Changes to a minibinder against a lysozyme-like protein from Mytilus

Target, the Mytilus lysozyme-like protein: MMCGSIATVFHNFITFLGIYFNTSQHYKACHKSFSRYQGIYSFKGISNTCLDCICDVESNCNKEIGCADDGGSDSCGPFQIKKVYWIDCYRPGNSYEECTKDYDCAKGCVQTYMNRYGGRKCGTTCEDYARMHNGGPRGCKKSATNAYWDKIKLAGCSRNS

Starting binder: MSDEYDAEVRVLLEEYGVELEMRYRRISDGIWAVDVETEDDVDLEDIADAVDDAIYAVLAKLQ

Folding the sequences together gives this model.
């Protein structure tokens, strides 16, 4: 009877004469077989520096700004958040307008939004996040968000801010 | 990995009825080693997209 070993050398050594060859590996001599999946993952939450650039591009980070109609739907507050975006960050605060006009609530909404969608369809760089803020969960892949990213760079951010 | 991880989380993938034991170790800022196991009768590579989604969901909470 053999305990599986990670050592690729083995394991599973059963012989028809009861002889098995020794291996120098024995780290997991007594573990049960499992299905395993492992890897190295890149994930970072959006930085305060990147949030500042988005705030600057959206409203010059004007914490007193209200709502503005942009093509048939409102964008509100210093981050110019639309209602569907606020819904996607799990409706923080007491209402859409109250939360998005309050800097701390709006910033938290952006952070939650980026944590919800980051690493999956887009990566987790400031470029990914800025383009997602403008173009939605796959904004990093849309050519329409290139100009928005250019504005973010002019505001002082770089890909890894 | 069991002796050197920063977090251990159990996740149920409801669509598959599969319970994952997930172990996380921060290698450096923004870089994580993740080890996922299950005792359920499934090859995790066959549901890799769902496993990766679970991995990222936990990473978002670990910040």
């Amino acid at each position: 009877m053999m305990c599986g070993s990670i050592a690729t050398v083995f394991h599973n050594f059963i012989t028809f004469l009861g002889i098995y060859f020794n291996t120098s590996q024995h780290y997991k001599a007594c573990h049960k077989s499992f299905s395993r999946y492992q890897g190295i993952y890149s994930f970072k939450g959006i930085s305060n520096t990147c949030l500042d650039c988005i705030c600057d591009v959206e409203s010059n980070c004007n914490k007193e700004i209200g709502c503005a109609d942009d093509g048939g739907s409102d964008s509100c507050g210093p981050f110019q958040i639309k209602k569907v975006y606020w819904i996607d960050c799990y409706r923080p605060g007491n209402s859409y307008e109250e939360c998005t006009k309050d800097y701390d609530c709006a910033k938290g909404c952006v952070q939650t939004y980026m944590n919800r969608y980051g690493g999956r369809k887009c990566g987790t760089t400031c470029e990914d996040y800025a383009r997602m803020h403008n173009g939605g969960p796959r904004g990093c892949k849309k050519s329409a968000t290139n100009a928005y990213w250019d504005k973010i760079k002019l505001a002082g951010c770089s890909r890894n801010s | 990995m069991s002796d050197e991880y920063d977090a251990e989380v159990r996740v149920l993938l409801e669509e598959y009825g599969v319970e994952l034991e997930m172990r996380y170790r921060r290698i450096s800022d923004g870089i994580w080693a993740v080890d996922v196991e299950t005792e359920d009768d499934v090859d995790l590579e066959d549901i890799a997209d769902a496993v990766d989604d679970a991995i990222y969901a936990v990473l978002a909470k670990l910040q």

Every structure described here, and every gain, loss or lack of effect, was estimated by computation rather than measured.

The first variant carried L59I in the binder's helix and was far less likely to bind than the starting design, by the model. L59 had rested against target F43, whereas with isoleucine the binder could not be placed reliably. Isoleucine is similarly hydrophobic but branches closer to the backbone, so it may have suited the helix or the F43 ring less well.

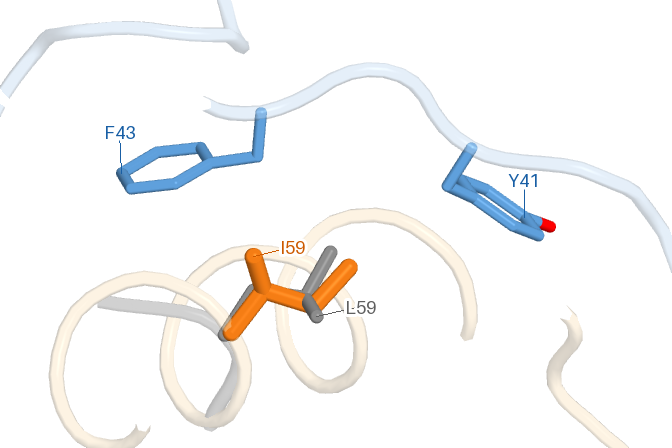
L59I beside target Y41 and F43, with the old side chain gray, the new one orange and the target's residues blue. The close-ups each come from a single predicted structure, whose polar contacts are dashed; the text goes by what most predictions agree on, which may be fewer bonds.

V36L, A48L and Y56K together made binding less likely in the model. On the binder's third strand, L36 kept the backbone hydrogen bond and packing with target Y37, but in the helix L48 lost alanine's contact with that ring. K56 still lay against target Y41 and F43 and reached L17 and R116, yet it put a positive charge near target R120, where tyrosine had packed. Repulsion may have contributed, despite new salt bridges from binder D52 and D53 to target R120 and R116, respectively.

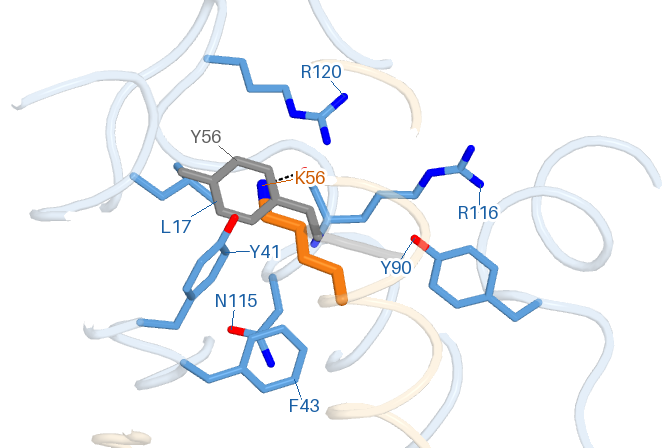
Y56K among target residues including Y41, F43, R116 and R120.

With E37R, V42I and A60K, the model rated binding far less likely and found no dependable arrangement of the complex. Strand residue E37 had formed a salt bridge with target R36, the backbone of loop residue V42 had bonded to target S35, and helix residue A60 had touched target F43 and N115. Reversing the charge beside R36 was a plausible cause, though it was not tested alone.

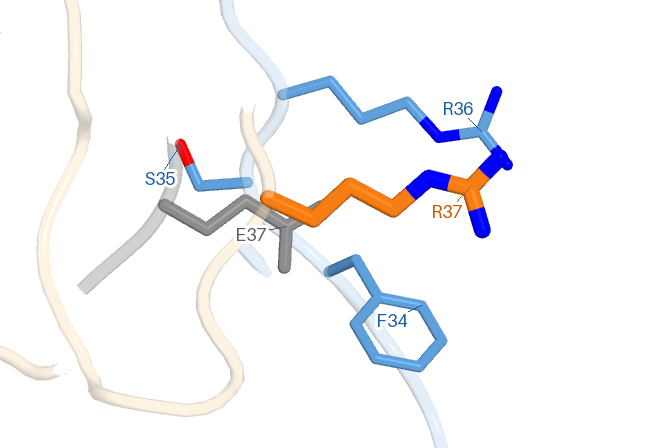
E37R with target F34, S35 and R36.

A variant combining E39Q, E45I and I55P was also predicted to be far less likely to bind. In the starting design, loop residue E39 met target F34, while in the helix E45 met target Y37 and I55 lay against both Y37 and Y41. The new contacts could not be established. Proline lacks the backbone hydrogen that a helix needs and may have distorted this one.

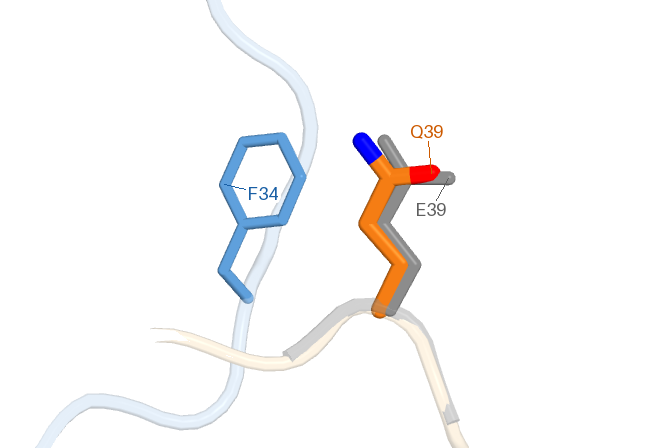
E39Q next to target F34.

A33G, L44M and I55Q sharply lowered the modelled likelihood of binding, leaving the binder's placement uncertain. Strand residue A33 had only grazed target G39 and I40, whereas helix residue L44 had fitted against target S35, R36 and Y37. A more flexible strand, a longer side chain at 44 or a polar residue at 55 facing the target's tyrosines could each have been responsible.

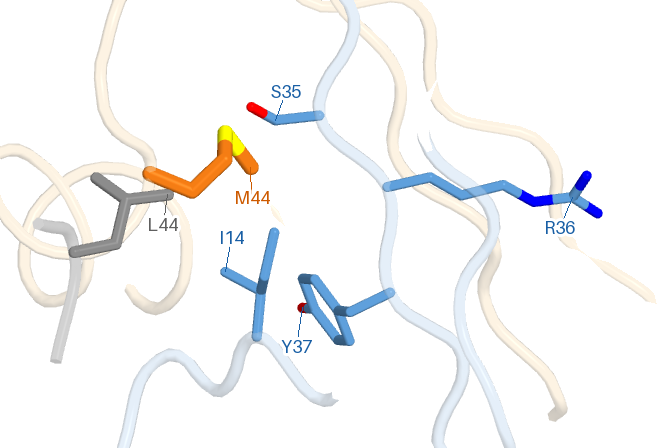
L44M with target I14, S35, R36 and Y37.

L44I alone left the binder about as likely to bind, by the model. Isoleucine preserved the backbone hydrogen bond to target S35 and the packing on S35, R36 and Y37, suggesting that either branched side chain fitted there. Binder L59 gained contact with target Y41, while binder E45 and A48 lost target Y37 and binder E39 lost target F34. The starting sequence remained the best design so far.

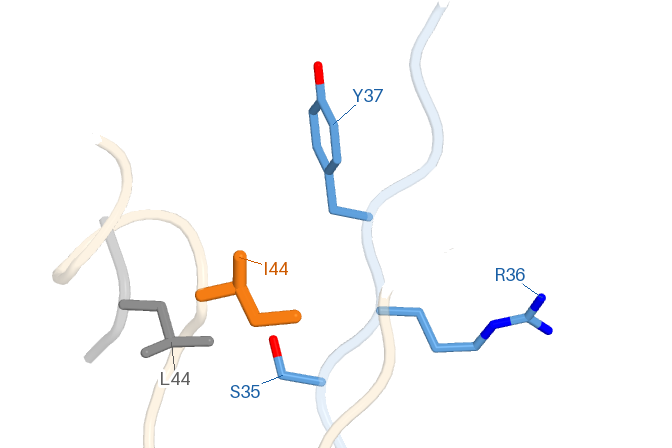
L44I against target S35, R36 and Y37.

The next variant carried G30D, A33D and E45N, and the model found it more likely to bind. In the loop before the third strand, D30 kept glycine's backbone pairing with target F43, added a backbone hydrogen bond to S42 and leaned on K44. D33 packed against target I40, which alanine had only skimmed, while N45 largely withdrew from target Y37. Fuller contact along the target's strand may have outweighed losses such as the salt bridge from binder D29 to target K44. No single change could be credited, and all three were carried forward.

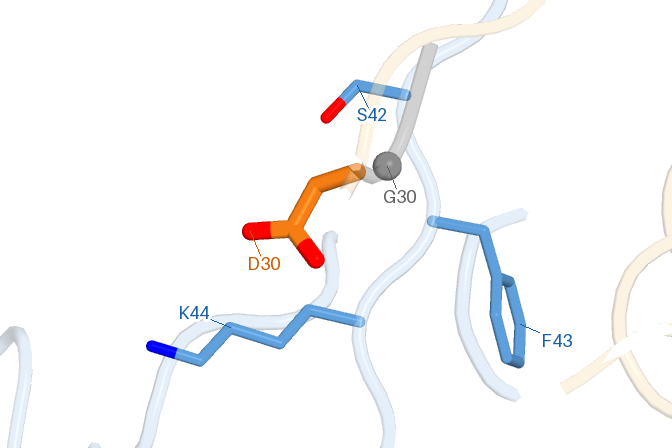
G30D alongside target S42, F43 and K44.

On this new background, D30L made binding far less likely in the model. The aspartate's contacts with target S42, F43 and K44 gave way to a complex too uncertain to interpret. Glycine and aspartate both adopt turn conformations that leucine favors less, which could explain why this loop accepted them. Leucine also removed a negative charge near target K44.

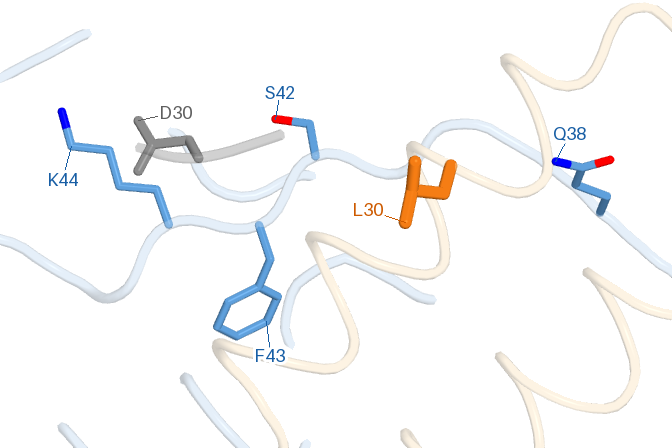
D30L with target Q38, S42, F43 and K44.

D41S, I55Y and Q63A gave a binder far less likely to bind, by the model, with no trustworthy position on the target. Loop residue D41 had made no lasting contact, and the terminal Q63 had rested on target F43. Tyrosine at 55 may have been too bulky beside target Y37 and Y41, although shortening residue 63 could also have mattered.

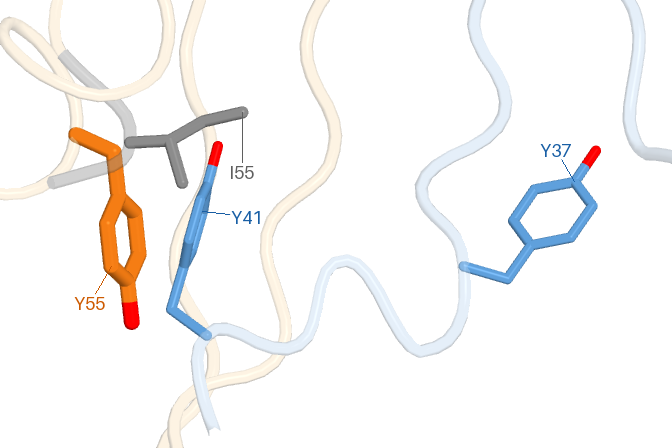
I55Y facing target Y37 and Y41.

The single change L59K greatly reduced the predicted likelihood of binding. Lysine still touched target F43, but the binder shifted, its A60 and Q63 left that ring, and its D52 stopped packing against target Y41. A new salt bridge from binder D53 to target R120 did not compensate. Taken with L59I, this suggested that position 59 needed both the shape and the nonpolar character of leucine.

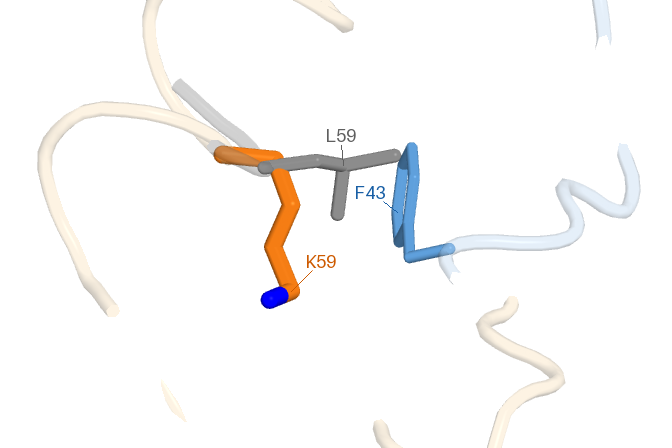
L59K beside target F43.

Changing the end of the helix with A57Y, L59W and A60S made the design far less likely to bind, according to the model. A57 had only brushed target R120, whereas Y57 reached target I14 and Y90. W59 stayed on target F43, but S60 lost alanine's contacts with F43 and N115, and binder Q63 also came away. The larger rings may have disturbed the close fit around F43.

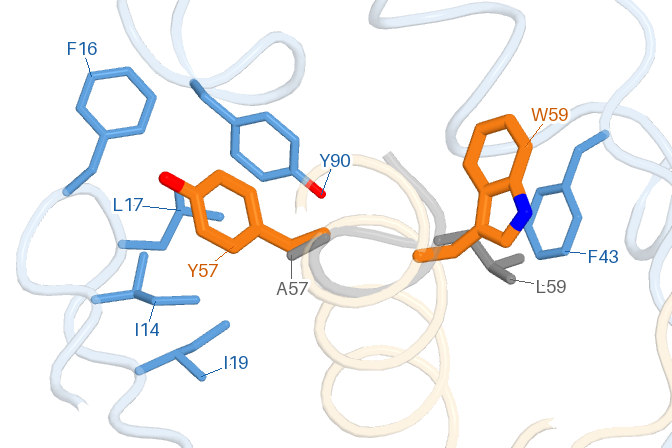
A57Y and L59W among target residues including I14, F43 and Y90.

For E37Q, L44N and Q63K, binding was computed to be far less likely, and no reliable complex emerged. The changes removed the charge that paired with target R36, put a polar amide where leucine had packed against target S35 through Y37, and placed a charge at the position touching target F43. Their separate costs could not be resolved.

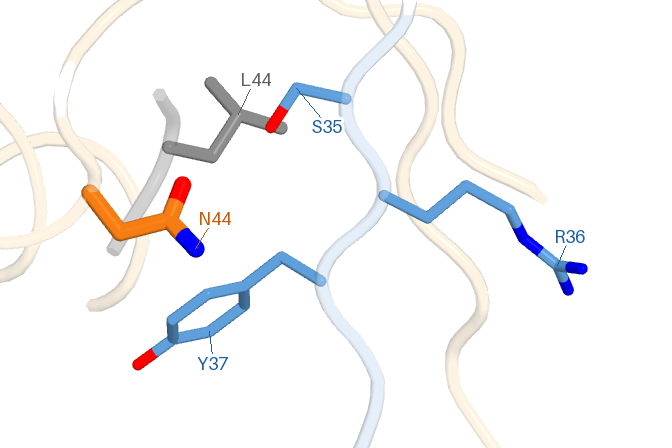
L44N near target S35, R36 and Y37.

E39Q, N45M and A57F left the binder far less likely to bind than the best design so far, by the model. Residue 39 went from marginal contact to none that persisted. M45 packed against target Y37 more fully than asparagine had, and F57 met target F21 in place of alanine's faint contact with R120. These contacts did not explain so large a decline.

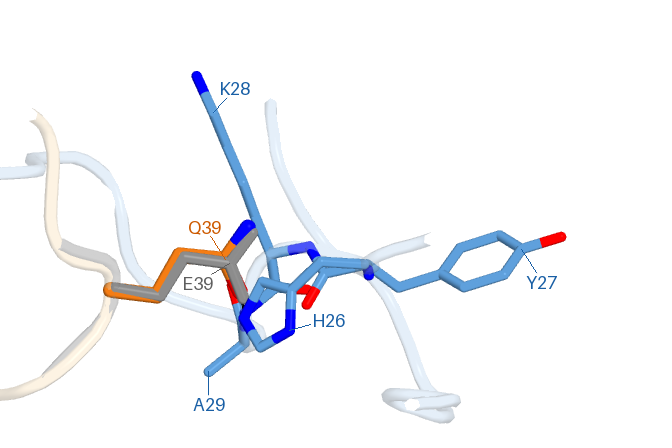
E39Q with target H26, Y27, K28 and A29.

With A57S alone, the design became more likely to bind in the model. The serine formed a hydrogen bond to target R120, and binder D53, a helical turn away, gained a salt bridge to the same arginine. A small polar group apparently engaged R120 in a way that alanine and the aromatic replacements had not. A57S joined G30D, A33D and E45N in the best design so far.

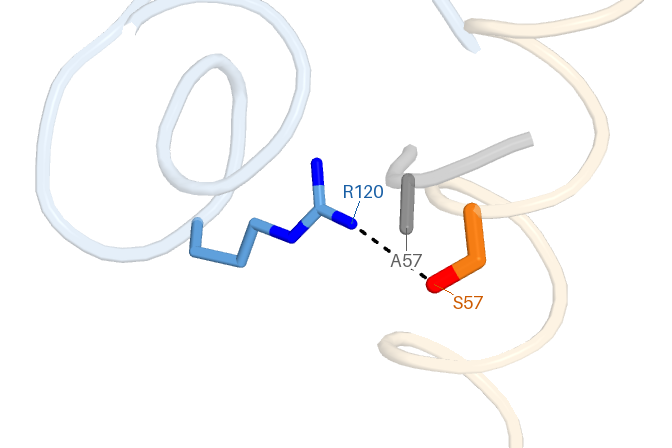
A57S next to target R120.

D53V, S57E and L59F together made predicted binding far less likely and left the complex unresolved. Valine could not keep the salt bridge to target R120, and glutamate, though opposite in charge to the arginine, may have been too long to replace serine's hydrogen bond. Phenylalanine also replaced the leucine on target F43, a position already sensitive to single changes.

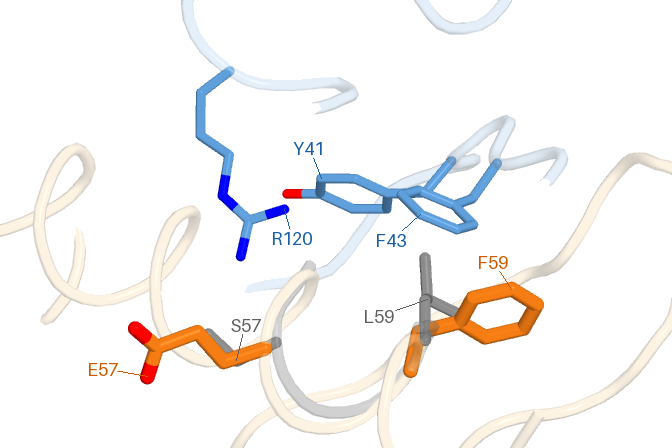
S57E and L59F with target Y41, F43 and R120.

A variant with E19T, L44I and A48K was more likely to bind, by the model. Position 19, on the binder's second strand, had no stable target contact before or after. I44 kept leucine's contacts, and K48 lay against target Y37 as alanine had, perhaps offering the ring more surface with its long side chain. Hydrogen bonds were gained from binder D33 to target Q38 and from the D30 backbone to target S42, while those from binder V42 to target S35 and binder D52 to target Y37 were lost. L44I had been neutral in the starting design, so the gain may have come from the other changes or the combination. All three were kept.

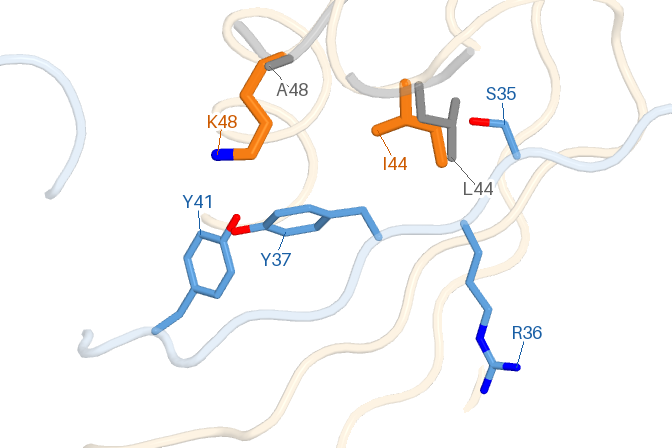
L44I and A48K beside target S35, R36, Y37 and Y41.

The model judged Y5W, I31W and T38Y far less likely to bind as a set. Loop position 5 stayed peripheral, moving from target R36 to Q38. On the third strand, W31 packed against target I40, Y41 and S42, which isoleucine had scarcely reached, and Y38 added packing to its backbone bond with target S35. However, binder I44 lost its hold on S35 and binder E37 stopped packing against target R36. The large rings may have displaced more useful contacts than they added.

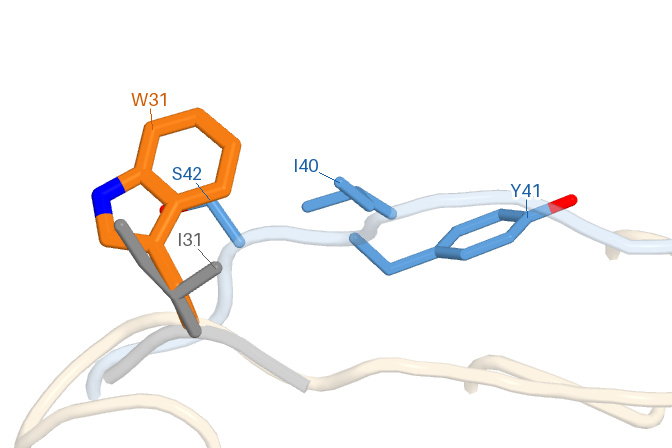
I31W along target I40, Y41 and S42.

T38S, I55L and A60R produced a variant far less likely to bind, by the model. S38 retained the backbone bond with target S35, and L55 touched target Y37 as well as Y41. R60 left target F43 and N115 for Y90, while the hydrogen bonds from binder D30 and D33 to target S42 and Q38 disappeared. Arginine may have been too large for alanine's place, although the changes were not separated.

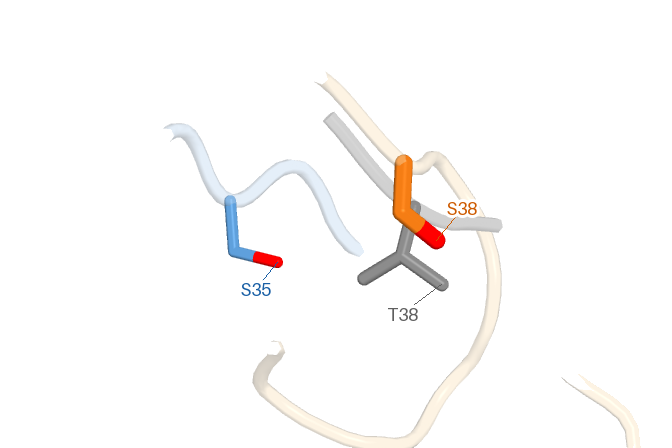
T38S beside target S35.

The best design overall carried E19T, G30D, A33D, L44I, E45N, A48K and A57S. By the model, it was far more likely to bind than the starting design, and its interface was predicted with confidence.

Final binder: MSDEYDAEVRVLLEEYGVTLEMRYRRISDDIWDVDVETEDDVDINDIKDAVDDAIYSVLAKLQ

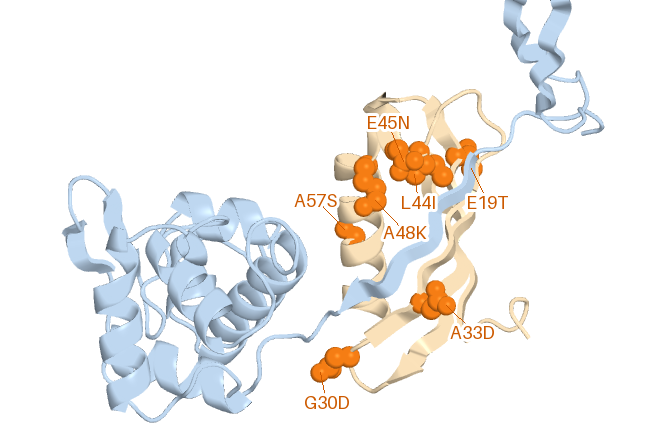
The whole final complex, with the target pale blue, the binder pale orange and the side chains that differ from the start as orange spheres.

The predictions favored a binder that paired edge to edge with the target's strand, with the backbones of binder D30, W32, V34, V36 and T38 bonding to target F43, Y41, G39, Y37 and S35, respectively. Acidic and small polar side chains complemented this pairing, with binder D30 beside target K44, D33 bonding to target Q38, D35 pairing with target R36, and D53 and S57 holding target R120. Of the retained changes, only A57S showed a benefit on its own.

They also favored a helix closely fitted to the target's aromatic residues. Leucine or isoleucine at binder 44, along with K48, met target Y37. Binder D52, I55 and Y56 surrounded target Y41, and binder L59, the small A60 and Q63 covered target F43. The clearest things to avoid were isoleucine or lysine at binder 59 and leucine at 30. Evidence from combined changes also argued against replacing I55 or A60, putting positive charges next to target R36 or R120, and adding bulky rings at binder 31, 38 or 57, even where they made new contacts.